The target is a bacterial ChlI/MoxR AAA lid domain-containing protein, and the binder is a small two-helix protein.

Target: MKVIISYPSKEEEKQIIRQNIFEPVSIDKAVISKDAILEARKVVREVYIDEKISKYIVDIVFASRFPDQFGMANLKEMIGFGASPRASINLALAARAFAFIKRRGYVIPEDIRAVCHDVLRHRIGLTYEAEANNMTSEEIVSEILNRVEVP

Starting binder, the first template: SRRREIIREIAAIILAAYMDAMDNMLENEEEDDGDPEEIEEDLETFQAIAKVFVKAAAELLEEE

Nothing here is measured: the structures are computed, and every reported effect rests on how a structure prediction model scores the interface.

## Round 1: I14V/E64Q

I14V/E64Q on the binder: predicted binding is up vs. the template. Both mutations are carried forward.

Position 14 lies in the binder's first helix, where I14 nestles against A97, F100 and I101 of the target. V14 is one carbon smaller, still fully hydrophobic, and keeps all three neighbors. Position 64 is the binder's last residue, in a loop. E64 has no lasting contact there, while Q64 only grazes the target's R103.

Elsewhere the binder gives up some contacts: E5 leaves the target's I27, D23 loses its salt bridge with K10, and F46 moves off I17. The contacts therefore don't explain the gain. What they do show is that a slightly smaller hydrophobic side chain still suits this greasy patch of the target.

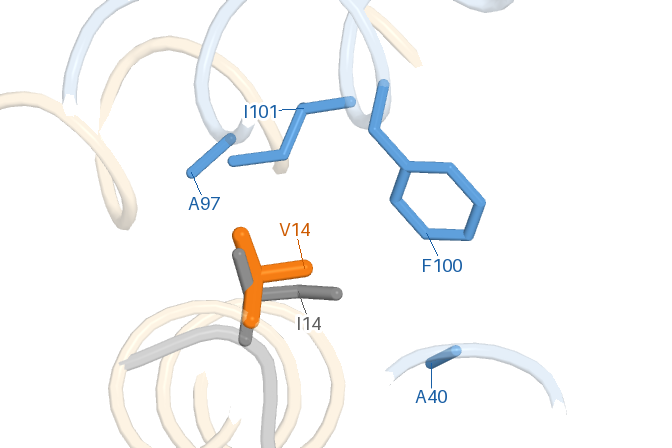
I14V on the binder, with the old side chain in gray, the new one in orange and target residues A40, A97, F100 and I101 in blue. Throughout, dashed lines are the polar contacts of just the one model drawn; the text counts only contacts that most of the models share.

## Round 2: A17Q/A21D

Against the template, A17Q/A21D likely wins on binding. Both mutations join the template, which now carries V14, Q17, D21 and Q64.

Both positions are in the binder's first helix. A17 rests against the target's R41 and V44, and its small methyl group can do nothing more than fill space. Q17 keeps those neighbors, reaches R45 as well, and forms a hydrogen bond to R41. A21 touches the target's L93. D21 keeps that contact and adds a salt bridge with R96.

Nearby, the binder's E9 gains a hydrogen bond to the backbone of the target's I32, and I13 now meets R41. A likely reason for the gain is that polar and acidic side chains give the target's arginines partners that alanine cannot. The two mutations arrive together, so neither can claim the credit alone.

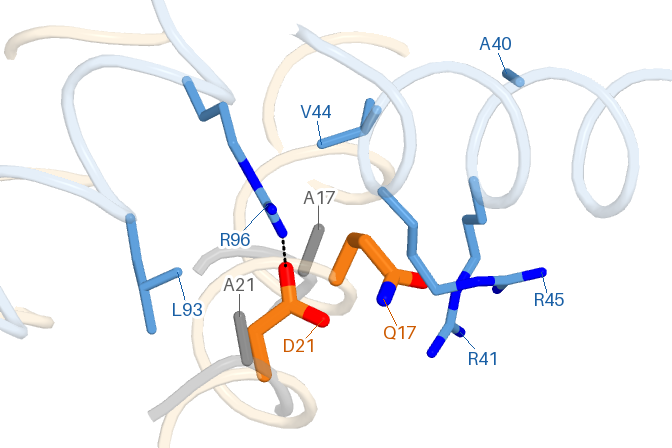
A17Q and A21D on the binder, with target residues A40, R41, V44, R45, L93 and R96.

## Round 3: D20E/V52T

The D20E/V52T change is predicted to be neutral for binding. The template stays as it was.

D20, in the binder's first helix, forms salt bridges with two target arginines, R18 and R41. E20 has the same charge on a longer side chain, and holds only the one with R41. V52, in the second helix, sits against the target's F98 and D118. T52 is close to valine in size but carries a hydroxyl group; it stays against F98 and makes a hydrogen bond to D118.

One contact is lost and one is gained, which may be why the prediction barely moves. A small effect from either mutation could be hidden by the other.

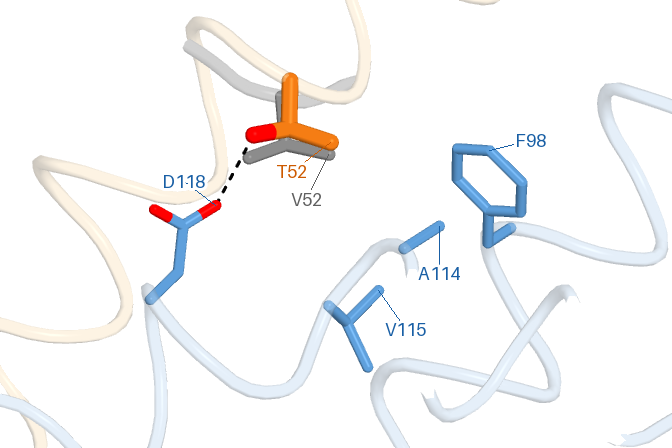
V52T on the binder, with target residues F98, A114, V115 and D118.

## Round 4: M25F/A48D

Bearing the M25F/A48D substitutions, the binder is predicted to bind the target with unchanged strength. Neither mutation is kept.

M25 is near the end of the binder's first helix, against the target's I89. F25 is also large and hydrophobic, and it keeps that contact. A48, in the second helix, sits against the target's D118. D48 stays there, now with two negative charges close together, but it also gains a salt bridge with R121 and a hydrogen bond to H122.

Those gains have a price. The binder's E41 loses its backbone hydrogen bond to H122 and its packing there, and T45 loses its own hydrogen bond to H122. The new acid plausibly wins about as much from the target's basic residues as it loses through D118 and the disturbed neighbors.

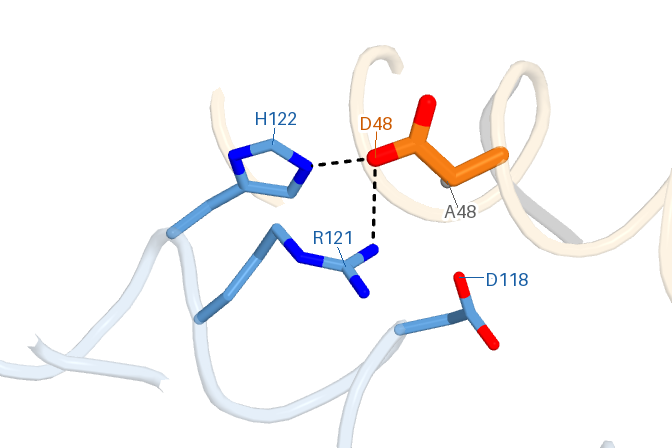
A48D on the binder, with target residues D118, R121 and H122.

## Round 5: F46L/A48D

Against the target, F46L/A48D makes for a worse binder, according to the prediction. The template is unchanged.

F46 is in the binder's second helix, where its aromatic ring lies against the target's K14. L46 is smaller, has no ring, and finds no lasting contact. D48 behaves as it did in round 4: close to D118, bridged to R121 and hydrogen-bonded to H122.

Other binder contacts shift too. D20 loses its salt bridge with the target's R18, I39 leaves K10, and I13 trades I32 for A40. Because A48D came through round 4 without a clear penalty, the loss of the ring beside K14 is the likelier cause, though this pairing cannot prove it.

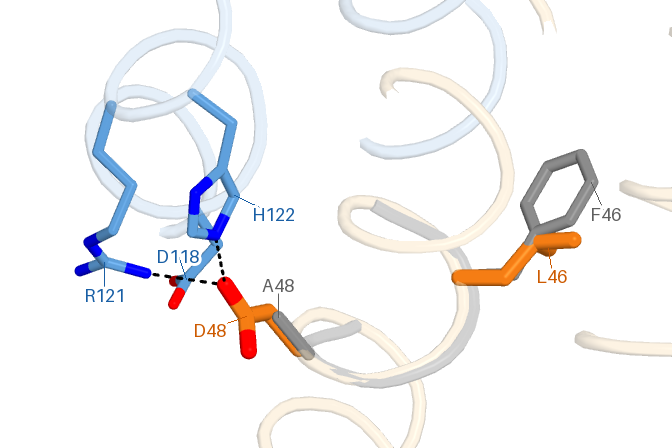
A48D and F46L, with the old binder laid onto the new pose, and target residues D118, R121 and H122.

## Round 6: V52A/L60F

V52A/L60F on the binder: predicted binding is far down vs. the template. Both mutations are dropped.

Both positions are in the binder's second helix. In the template, V52 sits against the target's F98 and D118, and L60 against R103. The model cannot place the mutated binder reliably, so there are no new contacts to read.

V52A removes hydrophobic bulk beside F98, and that is a reasonable suspect: T52, which is nearly as large as valine, held its place in round 3. L60F puts a bulkier aromatic ring near R103, and nothing here clears it of blame.

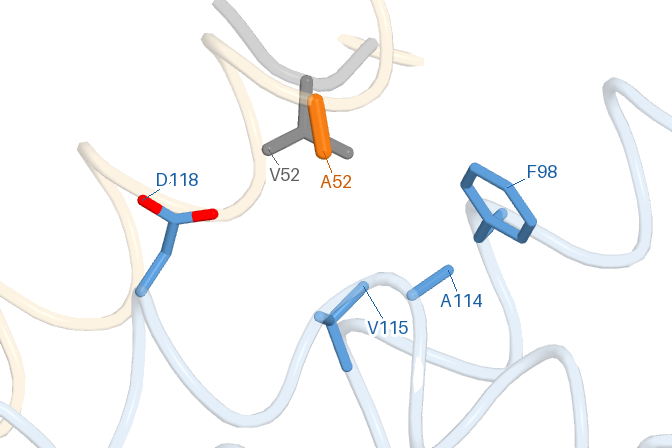
V52A, laid onto the earlier design's pose, with target residues F98, A114, V115 and D118.

## Round 7: E9D/A56L

Against the template, E9D/A56L likely loses on binding, and by a wide margin. The template stands.

E9 is in the binder's first helix. Its side chain lies along the target's A30, V31 and I32 and hydrogen-bonds to the backbone of V31 and I32. D9 keeps the negative charge but is one carbon shorter, and only its contact with I32 survives. A56, in the second helix, faces the target's F98 and I101; L56 keeps both and adds K102.

The binder also loses contacts from I6 to the target's V31, from D20 to R18 and from I39 to K10. The shorter reach of aspartate plausibly explains the lost hydrogen bonds, but the larger side chain at position 56 may share the blame.

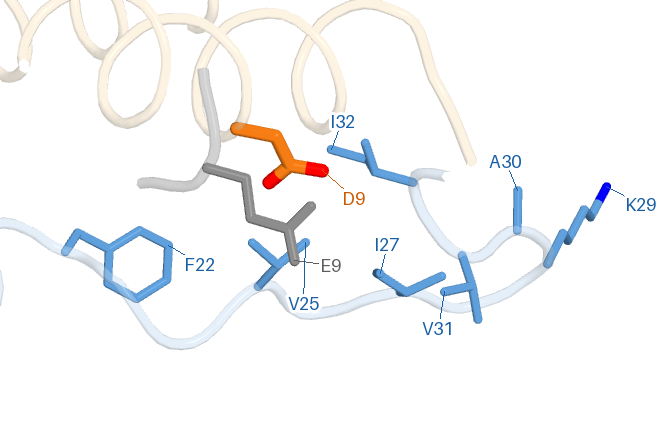
E9D on the binder, with target residues F22, V25, I27, K29, A30, V31 and I32.

## Round 8: E9K/A56E

The E9K/A56E change is predicted to hurt binding badly. Neither mutation is carried forward.

The template's E9 again stands to lose its hydrogen bonds to the backbone of the target's V31 and I32, this time to a lysine of opposite charge. At position 56, a small alanine beside the target's F98 and I101 becomes a charged glutamate. The predicted pose is too uncertain to show where either new side chain goes.

A charge set against two hydrophobic residues is usually costly, so A56E is a fair suspect. So is E9K, and the round does not separate them.

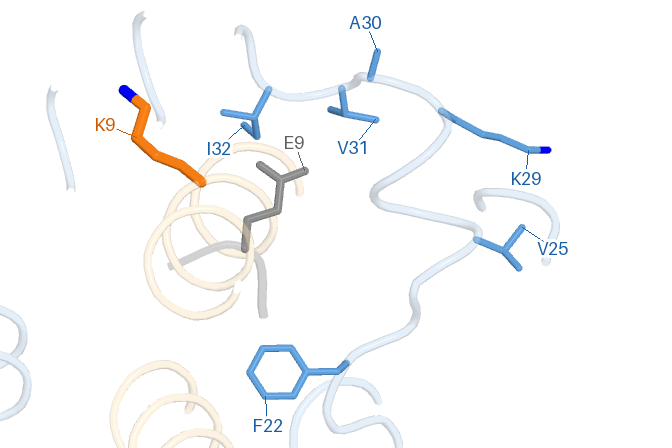
E9K on the binder, with target residues F22, V25, K29, A30, V31 and I32.

## Round 9: D20E/F46L

Bearing the D20E/F46L substitutions, the binder is predicted to bind the target less strongly. The template is kept.

As in round 3, E20 holds the salt bridge with the target's R41 and lets go of R18. As in round 5, L46 has no lasting contact where F46 had lain against K14. Around them, the binder's I13 swaps I32 and R41 for A40, and A12 leaves F22, while T45 reaches N90 and F53 reaches A94.

D20E was part of a neutral pair in round 3, whereas F46L has now been in two losing pairs. That points toward the missing aromatic ring, without settling the matter.

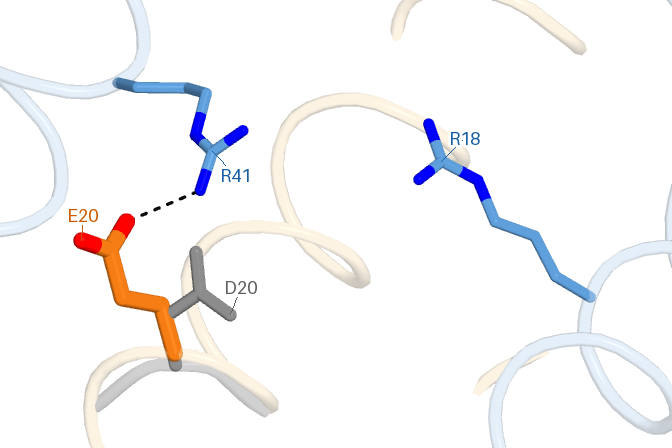
D20E on the binder, with target residues R18 and R41.

## Round 10: A16N/E59D

Against the target, A16N/E59D makes for an unchanged binder, as far as the prediction can tell. Neither mutation enters the template.

A16, in the first helix, only brushes the target's R18 and R41. N16 is polar and forms a hydrogen bond to R18. Toward the end of the second helix, E59 makes a salt bridge with the target's K102; the shorter D59 keeps the charge but loses the contact. The binder's I13 also moves off R41.

A new polar contact at one end and a lost salt bridge at the other may roughly cancel.

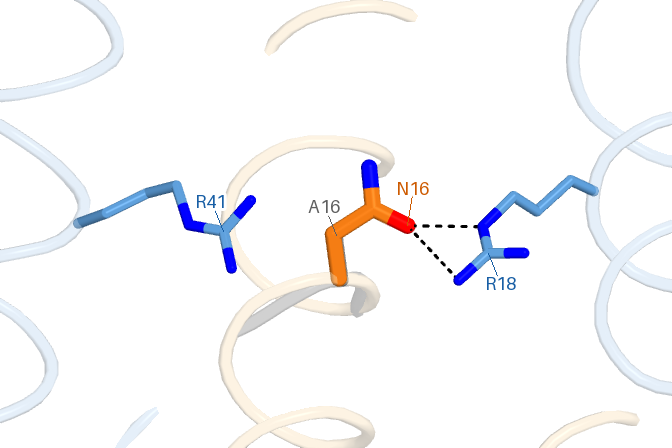
A16N on the binder, with target residues R18 and R41.

## Round 11: Q17R/M25Q

Q17R/M25Q on the binder: predicted binding is far down vs. the template. Q17 and M25 both stay.

Q17 hydrogen-bonds to the target's R41 and lies against V44 and R45. R17 keeps the same neighbors but loses the hydrogen bond, and its positive charge now sits close to that of R45. Q25 still touches the target's I89, as M25 did. The binder's E9 also loses its hydrogen bond to the backbone of I32.

Repulsion between like charges is the plain inference at position 17, although M25Q cannot be excluded on this round alone.

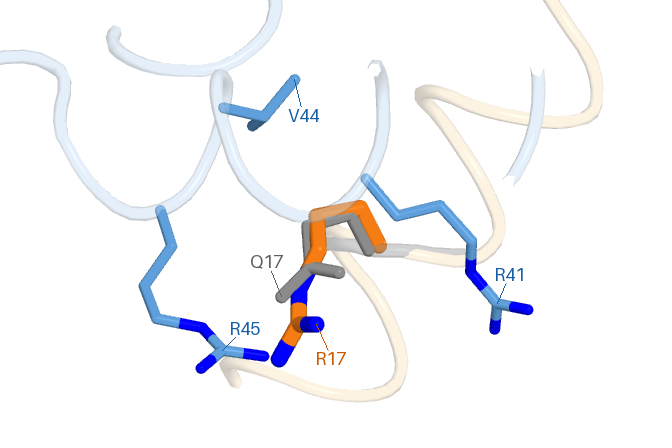
Q17R on the binder, with target residues R41, V44 and R45.

## Round 12: D42E/E59Q

Against the template, D42E/E59Q likely loses on binding, again by a wide margin. The template does not change.

D42, in the binder's second helix, is unusually well connected: it has salt bridges with the target's R86 and R123 and a hydrogen bond to N90. E42 has the same charge on a longer side chain. E59Q removes the charge that pairs with the target's K102. No trustworthy pose comes out, so the fate of these contacts is unknown.

Losing the K102 salt bridge did no visible harm in round 10, which shifts suspicion to position 42. There, the extra length may not fit such a closely shared site.

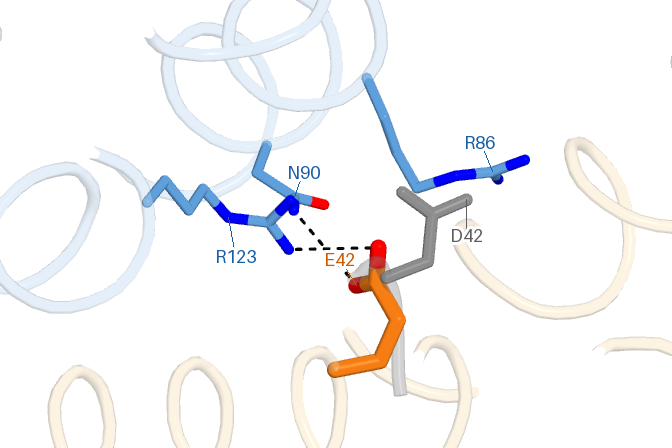
D42E on the binder, with target residues R86, N90 and R123.

## Round 13: M22Q/D42S

The M22Q/D42S change is predicted to hurt binding severely. Both mutations are discarded.

M22, in the first helix, lies against the target's I89, N90 and L93, and glutamine would place a polar group among them. D42S takes away the negative charge that pairs with the target's R86 and R123. Once more the modelled pose is too unsure to show new contacts.

Serine cannot form a salt bridge, so the loss of charge between two arginines is a likely part of the damage. How much belongs to M22Q is left open.

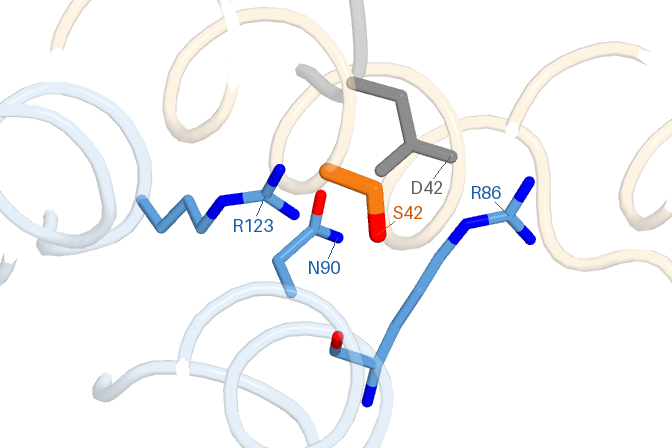
D42S, laid onto the earlier design's pose, with target residues R86, N90 and R123.

## Round 14: Y18I/F46E

Bearing the Y18I/F46E substitutions, the binder is predicted to bind the target much less strongly. The template holds.

Y18, in the first helix, combines two roles: it hydrogen-bonds to the target's N90 and lies against N90, L93 and A94. Isoleucine is hydrophobic but has no hydroxyl group and no ring. F46E replaces the ring beside the target's K14 with an acid, a swap that might look attractive on charge alone. The model offers no dependable pose to check it.

The lost hydrogen-bonding ability at position 18 is a plausible cause, and the lost ring at position 46 is another.

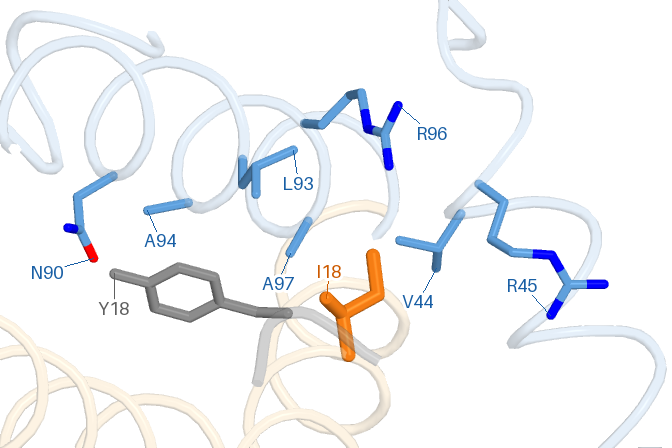
Y18I, laid onto the earlier design's pose, with target residues V44, R45, N90, L93, A94, R96 and A97.

## Round 15: A12L/M25Q

Against the target, A12L/M25Q makes for an unchanged binder, by prediction. The template keeps A12 and M25.

A12, in the first helix, touches the target's F22. L12 is larger and reaches R18 as well. Q25 keeps its place against I89, while the binder's I13 loses R41. The additional hydrophobic contact brings no visible benefit, and the contacts don't say why.

The round also sheds light on round 11: M25Q is tolerated in this pairing, which makes Q17R the stronger suspect there.

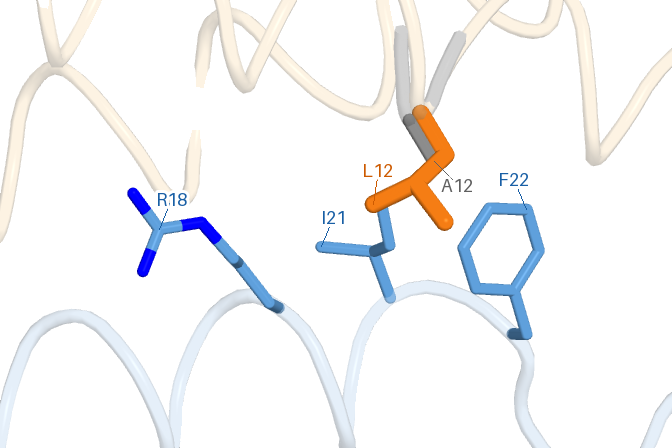
A12L on the binder, with target residues R18, I21 and F22.

## Round 16: I13V/M25G

I13V/M25G on the binder: predicted binding is down vs. the template. Neither mutation is adopted.

I13, in the first helix, sits against the target's I32, I37 and R41. The smaller V13 keeps I37 and R41 but misses I32. G25 has no side chain to offer, so the contact with the target's I89 disappears.

Both changes trim hydrophobic surface, a likely reason for the drop. Phenylalanine and glutamine at position 25 both kept I89 in pairs that came out neutral, so the glycine is suspect, but I13V may contribute.

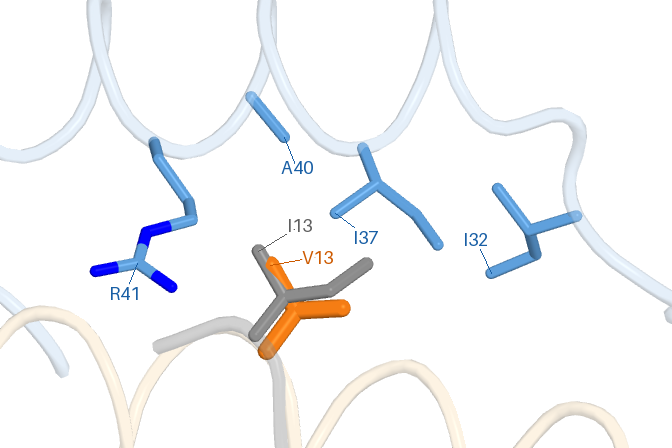
I13V on the binder, with target residues I32, I37, A40 and R41.

## The best design

The best design is the template from round 2, carrying I14V, A17Q, A21D and E64Q. It is predicted to bind far better than the starting binder.

Final binder: SRRREIIREIAAIVLAQYMDDMDNMLENEEEDDGDPEEIEEDLETFQAIAKVFVKAAAELLEEQ

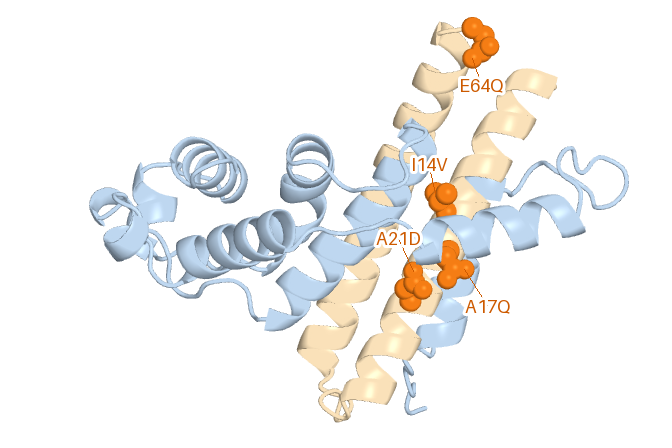
The whole final complex, with the target in pale blue, the binder in pale orange and the side chains that differ from the start as orange spheres.

## What this target wants from a binder

The predictions favor a binder that answers the target's many basic residues with well-placed acids and polar groups. On the first helix, D20 and D21 pair with R18, R41 and R96, and Q17 bonds to R41. On the second, D42 joins R86 and R123. Position 17 should avoid a positive charge. Position 42 seems to need aspartate itself, since both replacements came with steep predicted losses, though never alone. E9 looks similar, with its reach to the backbone of V31 and I32, but both of its replacements were paired with changes at A56.

Between these polar contacts, the target wants hydrophobic side chains of the right size: V14 against A97, F100 and I101, I13 near I32 and I37, and valine or threonine at 52 beside F98. An aromatic ring at 46, near K14, appears worth keeping, as does Y18 beside N90. Position 25 is more forgiving, provided its side chain can still reach I89.

Some positions look flexible. Changes at 12, 16 and 20 appeared in neutral pairs, and losing the E59 salt bridge did so too. The things to avoid are lost charge at the arginines, lost bulk at the greasy contacts, and, probably, a charge at 56. Since every round changed two residues, testing the suspects one at a time would be the natural way to firm up these lessons.